Engineer: The target is a flowering-plant protein with an Activator of Hsp90 ATPase (AHSA1)-like N-terminal domain: MATEAEDAEKQSSYTYWVREARDDAAPLPVPKKLTADDISKQSQANPNSLGSVWNQAGTWEERNLNTWASNRIKELLGSLGTLEFSSGNANISEVSKCSGDAFLVTVRNKKRVGYTYELTLKFKGEWLVKEEKKKIKGHLDIPEFSFGELDELQMEARLNDDKDLTAEEKMRIKKDLRSFLIPIRGKLVEFEQELKNR

The starting design is a 76-residue minibinder: SEAEEIVEELIEIMEEFLRERKRKRITPRDLRTLMREFQKVLKKVKGNEEFIPELQEIADDFLEEFLDNFFFEVDN

Co-folded model of the target and the binder:
């Protein structure tokens, strides 16, 4: 279960905030660099209060995308067809968990999109076990992933009611189910492209 | 002064966010909450527009340190 998905380089950028502001004591406030020209330029952009100067600063959240994103993920993953294996087949019957958040922001005229989701999918299938077709159901668990982590997407299969299966049979079925990772990743890449264009 | 109190309030919000970052993984929702808290504080300067650009710069600088870490840029 160990992963190398942590981007330590990204976390090392939590650097010193605010120009020389003290971070271990009550900060001394000195935002007094503004000139009358700076204030006039901002006021001219919206002289009649059509929008506050604050609204032009670009730190506003423009859209919360979670409802659209979670529904779209469910649609895309629900559109997966049946996968065929050497000794069986399976399909995704439901996205039973799609938990997370997504939104788009613009800061300094730069648009950025972020998301984090955790998924659970239900599958159903049939495998040839001891020369007989056996219906098998279960779950595919996809732990939390964010943008940039799709190449390292992880998935773990859980089988329901597997008392009649040997450890070798369970391993073979779970190995077959791992082949879902590729088409699932493909749908999530499609989701990312649609999110980028929103 | 009022401007000094606003800067102090922004710094307190930033420090609380950094403490939470040490405890948990930061998500887009956490950044949205941070932005809303900044907005609440910055709305208090409606009678002191001379401070708005610098206060906004302080908030933008802090946000961008984390946006580049957890978000992808949508160009154009």
């Amino acid at each position: 279960m160990a992963t190398e998905a942590e981007d330590a380089e990204k976390q090392s950028s939590y650097t010193y905030w605010v120009r020389e502001a003290r971070d271990d004591a009550a900060p001394l406030p000195v935002p007094k660099k503004l000139t009358a020209d700076d204030i006039s330029k901002q006021s001219q952009a919206n002289p009649n209060s059509l929008g506050s100067v604050w609204n032009q600063a670009g730190t506003w959240e423009e859209r919360n995308l979670n409802t659209w994103a979670s529904n779209r993920i469910k649609e895309l993953l629900g559109s997966l067809g049946t996968l065929e294996f050497s000794s069986g087949n399976a399909n995704i019957s439901e996205v039973s968990k799609c938990s997370g958040d997504a939104f788009l922001v613009t800061v300094r005229n730069k648009k950025r999109v972020g998301y984090t989701y955790e998924l659970t999918l239900k599958f159903k299938g049939e495998w040839l076990v001891k020369e007989e077709k056996k219906k098998i159901k279960g779950h595919l668990d996809i732990p939390e992933f964010s943008f940039g982590e799709l190449d390292e997407l992880q998935m773990e299969a859980r089988l329901n009611d597997d008392k009649d299966l040997t450890a070798e049979e369970k391993m073979r079925i779970k190995k077959d189910l791992r082949s879902f990772l590729i088409p699932i990743r493909g749908k999530l890449v499609e989701f990312e492209q649609e999110l980028k264009n929103r | 002064s009022e401007a000094e109190e606003i800067v102090e309030e922004l710094i307190e919000i930033m420090e609380e966010f950094l403490r939470e970052r040490k405890r948990k993984r930061i998500t887009p929702r956490d950044l949205r909450t941070l932005m809303r808290e900044f907005q609440k504080v910055l709305k208090k300067v409606k009678g002191n527009e001379e401070f708005i650009p610098e206060l906004q710069e302080i908030a933008d600088d802090f946000l961008e340190e984390f946006l580049d870490n957890f978000f992808f840029e949508v160009d154009n």

Where does it sit?

Analyst: Its second and third helices and its tail cover a target surface that mixes nonpolar residues (Trp54, Trp60, Phe103, Val105, Val107) with charged ones (Asp101, Arg108, Arg112, Glu144, Glu149). All structures and binding effects here are predictions, with no binder made or tested. Each mutant carries swaps in the binder and is compared with the parent, the best design so far.

Engineer: What happens with Leu31Phe, Glu49Thr and Gln56Leu?

Analyst: The mutant scores far below the parent. Gln56, in helix 3, rested against target Ala57, while the other two had no regular partner. The mutant cannot be placed reliably on the target, so the contacts don't explain the drop.

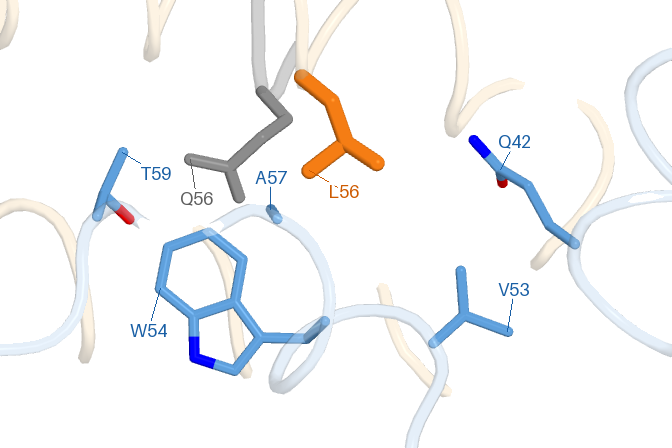
Gln56Leu overlaid on the parent's pose near target Val53, Trp54 and Ala57, with the old side chain gray, the new one orange and target residues blue. The close-ups each come from a single predicted structure, whose polar contacts are dashed; the discussion ignores those that don't recur across predictions.

Engineer: And Gln39His with Asp60Trp?

Analyst: Predicted affinity is lower, and the binding position becomes uncertain. Gln39 lay against target Trp60. Binder Asp60 touched target Val107 and formed a salt bridge with Arg108. Tryptophan cannot supply that negative charge, which may contribute.

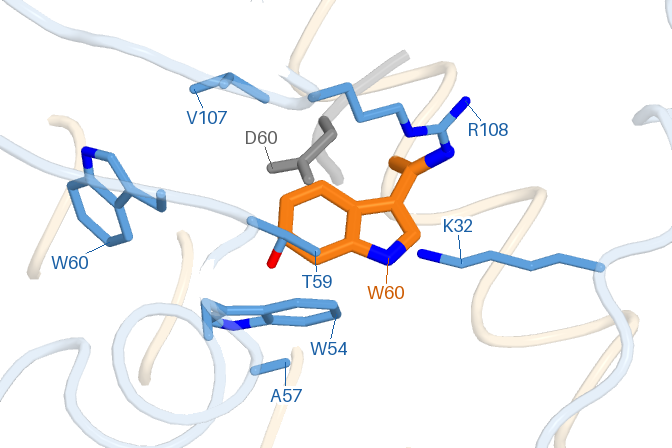
Binder Asp60Trp near target Trp60, Val107 and Arg108.

Engineer: How about Phe51Lys and Leu63His?

Analyst: That mutant ranks far lower, with no dependable pose. Neither helix 3 residue consistently touched the target. Replacing nonpolar side chains with polar ones might disturb the binder's own packing.

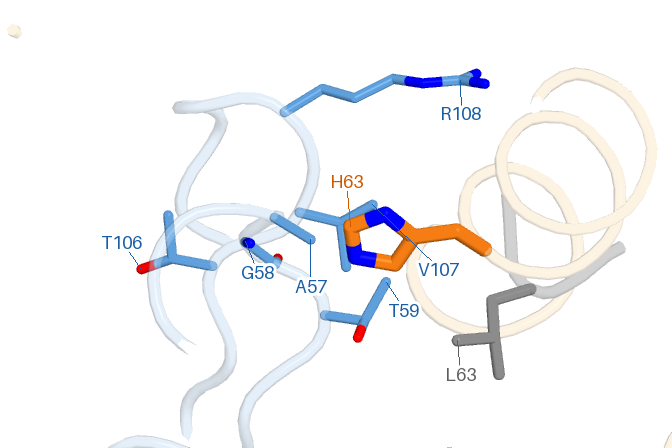
Leu63His overlaid on the parent's pose near target Thr59, Val107 and Arg108.

Engineer: What about Leu67Phe with Phe71Ala?

Analyst: The modelled interaction gets weaker, and the placement is unclear. Leu67 met target Val107 and Arg112, while Phe71, in the tail, covered target Phe103 and Arg112 through Gly114. Alanine probably leaves that patch bare, though the bulkier residue at 67 could also matter.

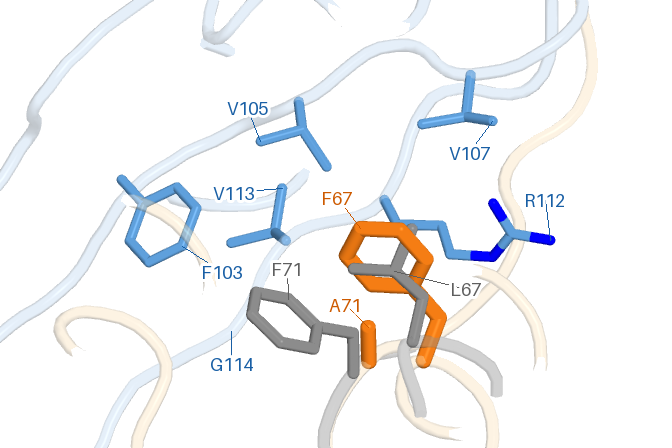
Phe71Ala and Leu67Phe overlaid on the parent's pose near target Phe103, Val107 and Arg112.

Engineer: Glu8Pro, Asp60Gly and Phe62Tyr?

Analyst: They are predicted to be severely damaging, and no trustworthy pose emerges. Only Asp60 had steady contacts, including its bridge to target Arg108. Proline and glycine also tend to destabilize helices, so the fold may suffer.

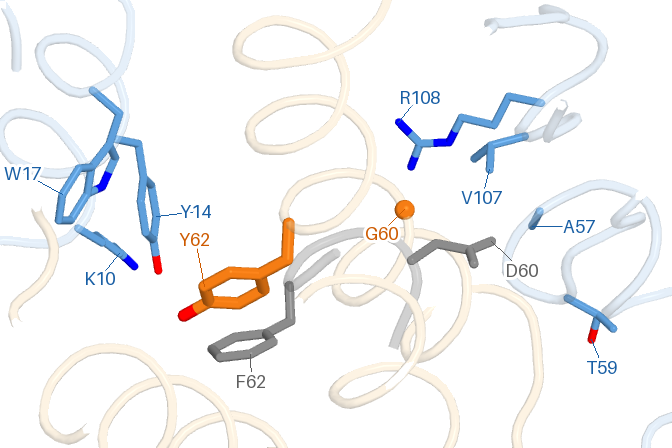
Asp60Gly and Phe62Tyr with target Tyr14, Trp17, Val107 and Arg108.

Engineer: What do Glu50Asn and Asn69Glu do?

Analyst: The mutant scores about level with the parent, which stays. Neither helix 3 position holds a steady contact before or after. The binder shifts, and its Arg25 loses links to target Glu144 and Ser146 without evident cost.

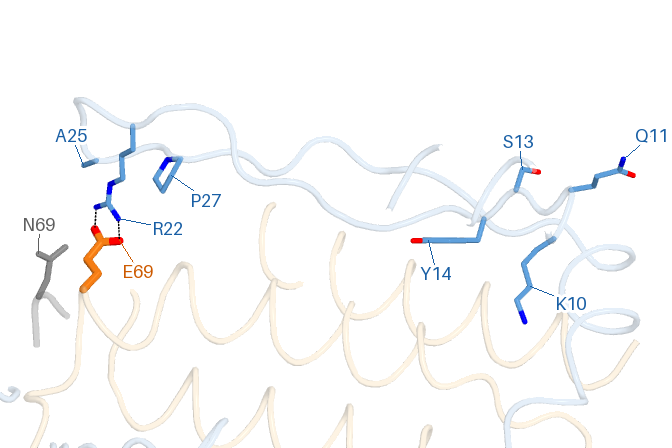
Asn69Glu near target Lys10, Gln11 and Tyr14.

Engineer: And Arg21Met, Thr27Lys and Arg32Met?

Analyst: Predicted affinity is higher, so this becomes the parent. Loop residue 27 had no partner, but as lysine it touches target Thr116 and bridges to Glu144, which binder Arg25 releases. In helix 2, Met32 gives up arginine's bridge to target Asp101, keeps Phe103, and adds Glu62 and Val105. Position 21 stays off the interface. The new charge pair and the nonpolar packing could both help.

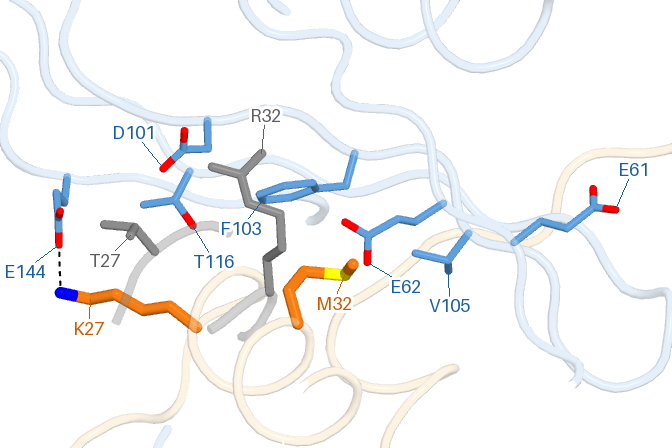
Arg32Met and Thr27Lys with target Asp101, Phe103, Val105 and Glu144.

Engineer: How do Ile52Leu, Ala59Leu and Glu64Arg fare?

Analyst: They rank far lower, and the complex is poorly defined. Ile52 met target Leu50 and Trp54, Ala59 met Trp60, and Glu64 bridged to Arg108 and Arg112. Arginine at 64 would likely repel those partners, and leucine at 59 may crowd the tryptophan.

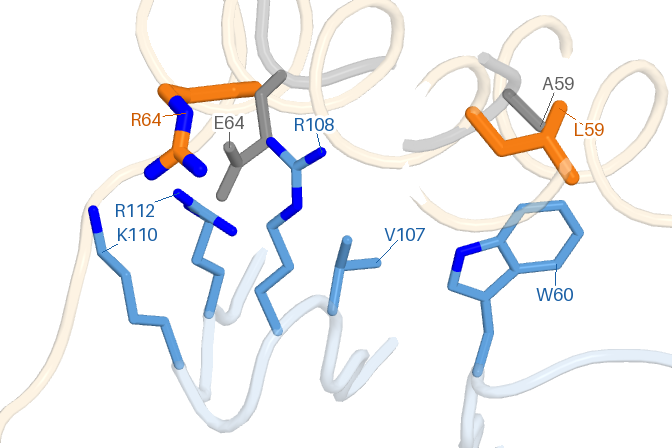
Glu64Arg and Ala59Leu overlaid on the parent's pose near target Trp60, Arg108 and Arg112.

Engineer: What about Glu50Tyr with Glu64Trp?

Analyst: The modelled interaction gets much weaker. Tyr50 gains contact with target Pro31 through Lys33, and Trp64 lies against target Val107, Arg108 and Arg112. But the salt bridges from 64 vanish, and the shifted binder loses its Arg25 bridge to target Glu149. Extra packing seems a poor substitute for those charge pairs.

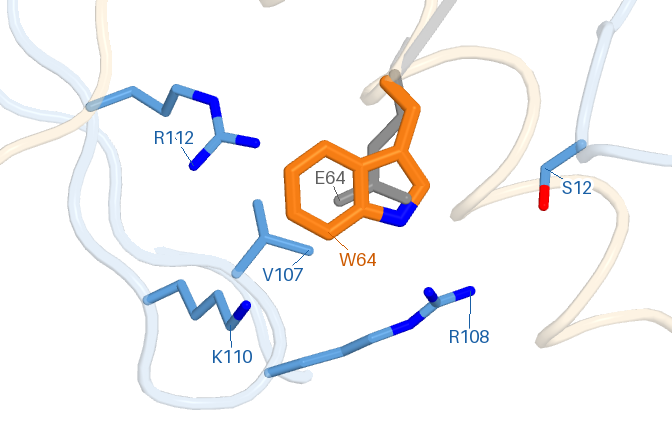
Glu64Trp near target Val107, Arg108 and Arg112, with the parent overlaid on the mutant's pose.

Engineer: Gln56Met and Asn69Trp?

Analyst: They are predicted to be tolerated, with no real gain, so the parent stands. Position 56 trades a hydrogen bond to target Thr59 for contact with Ala57. The previously unengaged position 69 now reaches target Tyr16. The gains and losses may simply cancel.

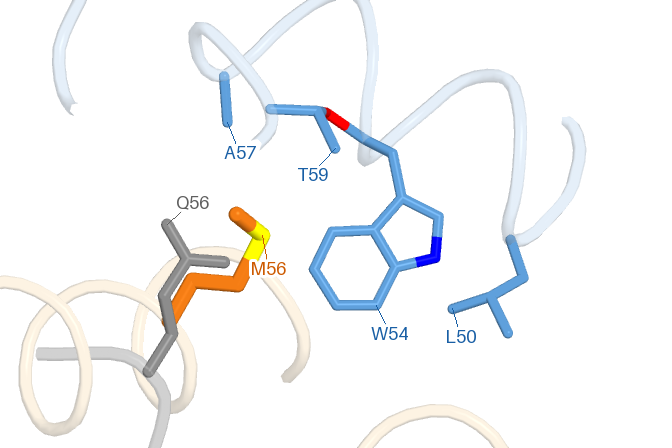
Gln56Met near target Trp54, Ala57 and Thr59.

Engineer: What happens with Arg25Tyr and Arg29Tyr?

Analyst: The mutant scores far below the parent. Arg25 bridged to target Glu149, and Arg29, in helix 2, to Asp101. Tyr25 finds no steady partner, while Tyr29 leans on target Phe103. These acidic target residues appear to favor positive charges opposite them.

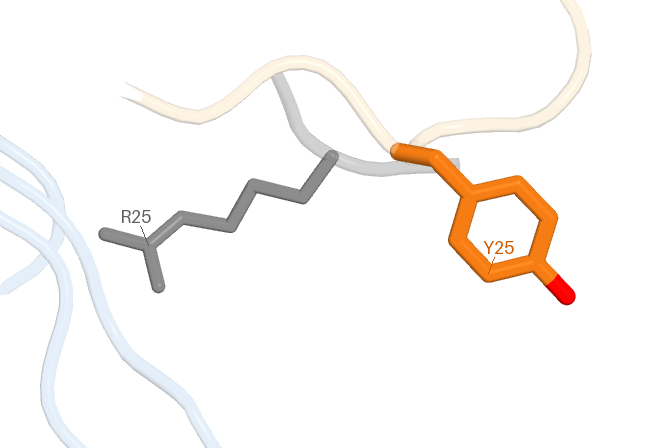
Arg25Tyr, with the parent overlaid on the mutant's pose and no target residue near enough to draw.

Engineer: And Arg25Phe, Lys27Tyr and Phe62Ser?

Analyst: Predicted affinity is much lower. The bridges to target Glu149 and Glu144 both disappear as the binder moves. Phe25 only grazes target Gln11, and Tyr27 contacts Lys10, Gln11 and Tyr14, hydrogen-bonding to the Gln11 backbone. Ser62 loses phenylalanine's contact with target Leu28. The loop's charges again look important, though no swap is isolated.

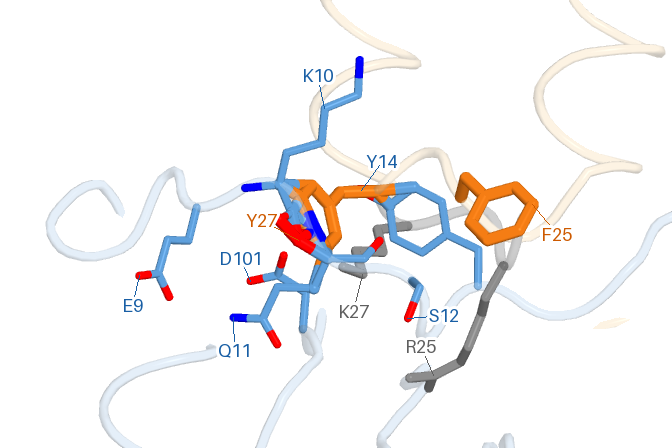
Lys27Tyr and Arg25Phe near target Lys10, Gln11 and Tyr14, with the parent overlaid on the mutant's pose.

Engineer: How about Gln56Lys with Val74Ile?

Analyst: This mutant ranks higher and takes over as parent. Lys56 leaves target Thr59 to lie along Trp54, Ala57 and Trp60, hydrogen-bonding to the Ala57 backbone. Lysine may suit this spot because it pairs a long nonpolar stem with a hydrogen-bonding tip. In the tail, Ile74 retains the backbone bond to target Lys111 and the packing against Val113 and Lys196, but drops Arg112. Either swap could be responsible.

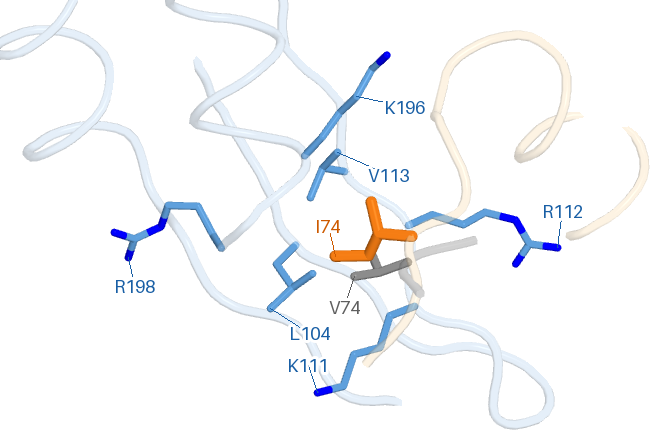
Val74Ile with target Lys111, Val113 and Lys196.

Engineer: Met35Leu and Glu57Asn?

Analyst: The modelled interaction gets stronger, and both are carried forward. Leu35, in helix 2, keeps target Trp60 but releases Glu62 and Val105. Asn57 preserves the backbone hydrogen bond to target Arg108 and adds another hydrogen bond to it. Binder Asp60 also regains target Val107. A better fit around Arg108 is plausible, though leucine may contribute too.

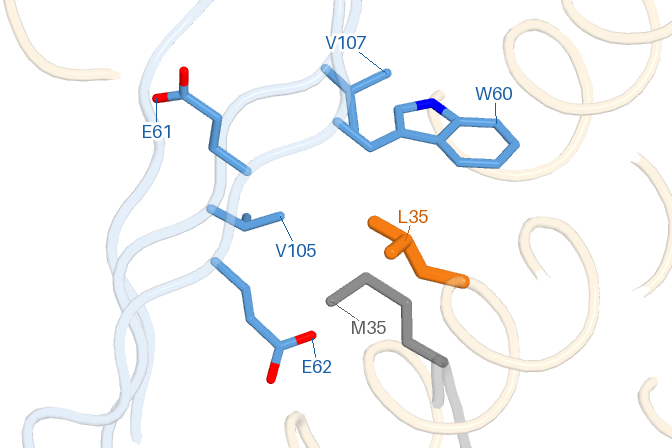
Met35Leu near target Trp60, Glu62 and Val105.

Engineer: What do Asp60Leu and Asp75Asn do?

Analyst: They are predicted to be damaging. Binder Asp60 hydrogen-bonded to target Trp60 and bridged to Arg108. Leucine still touches both but can form neither bond. Position 75 has no steady contact either way, so the lost aspartate at 60 is the likelier cause, consistent with the tryptophan and glycine mutants.

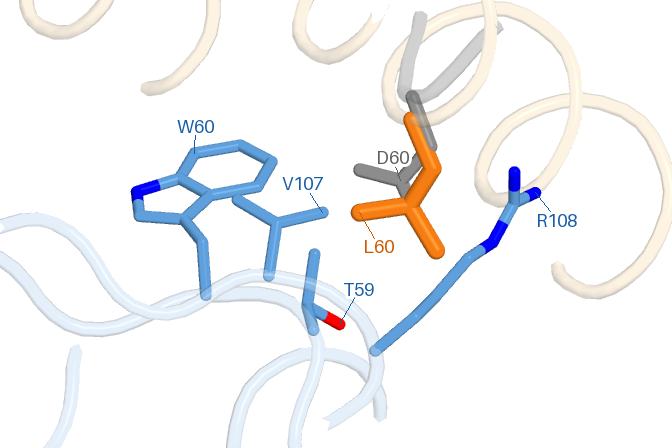
Binder Asp60Leu near target Trp60, Val107 and Arg108, with the parent overlaid on the mutant's pose.

Engineer: And Gln39Arg with Phe72Val?

Analyst: Predicted affinity is about unchanged, so neither is kept. Arg39 stays against target Trp60 and adds a hydrogen bond to its backbone. Val72 loses target Lys196 but keeps Phe147 and the backbone bond to Val113. That bond needs no particular side chain, which may explain the tolerance.

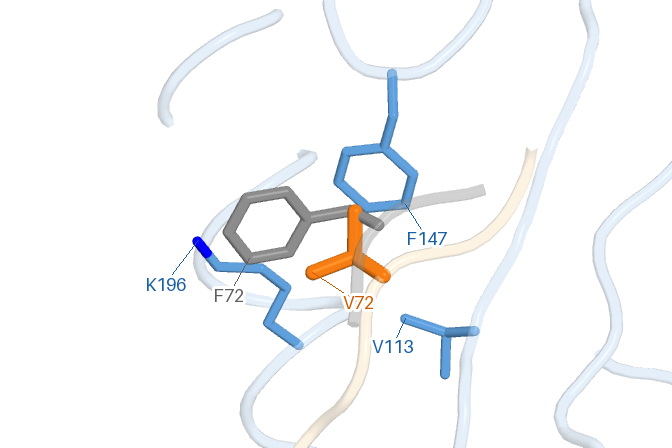
Phe72Val with target Val113, Phe147 and Lys196.

Engineer: What about Leu35Val and Leu67Trp?

Analyst: The mutant scores below the parent. Val35 still touches target Trp60, and Trp67 adds Val105 to leucine's partners, Val107 and Arg112. However, binder Asp60 slips off target Val107. The large ring may alter the fit, or valine may suit the helix poorly, but the contacts don't settle it.

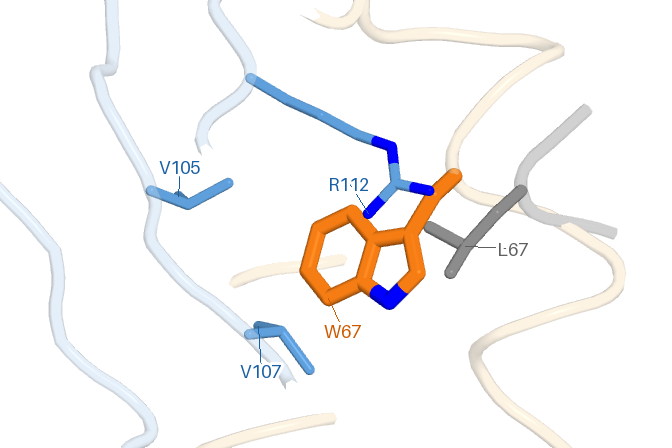
Leu67Trp with target Val105, Val107 and Arg112.

Engineer: Which design comes out best overall?

Analyst: The one carrying Arg21Met, Thr27Lys, Arg32Met, Met35Leu, Gln56Lys, Glu57Asn and Val74Ile. It ranks far higher than the start, with a confidently predicted interface. Its sequence is: SEAEEIVEELIEIMEEFLREMKRKRIKPRDLMTLLREFQKVLKKVKGNEEFIPELKNIADDFLEEFLDNFFFEIDN

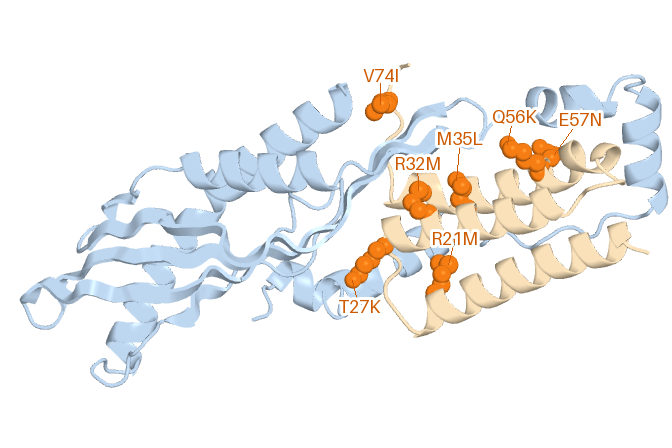
The final complex, with the target pale blue, the binder pale orange and side chains that differ from the start as orange spheres.

Engineer: So what does this target want from a binder?

Analyst: The predictions favor matched charges around a nonpolar center. Positive binder residues at 25, 27 and 29 face target Glu149, Glu144 and Asp101. Acidic residues at 60 and 64 hold target Arg108, helped by Asp61 and Asn57, while Glu64 and Asp68 pair with target Arg112.

Between them, binder Met32, Leu67 and Phe71 cover the target strands around Phe103, Val105 and Val107. Binder Leu35, Lys56 and Ala59 lie against target Trp60. In the tail, positions 72 and 74 make backbone bonds to target Val113 and Lys111, with nonpolar side chains alongside.

The predictions argue against removing the acids at 60 or 64, trading the basic residues for aromatics, or introducing proline or glycine into helices. Mutants with an aromatic at 67 or alanine at 71 also rank lower, whereas position 69 appears permissive. Since the swaps come in groups, each single-position preference remains an inference.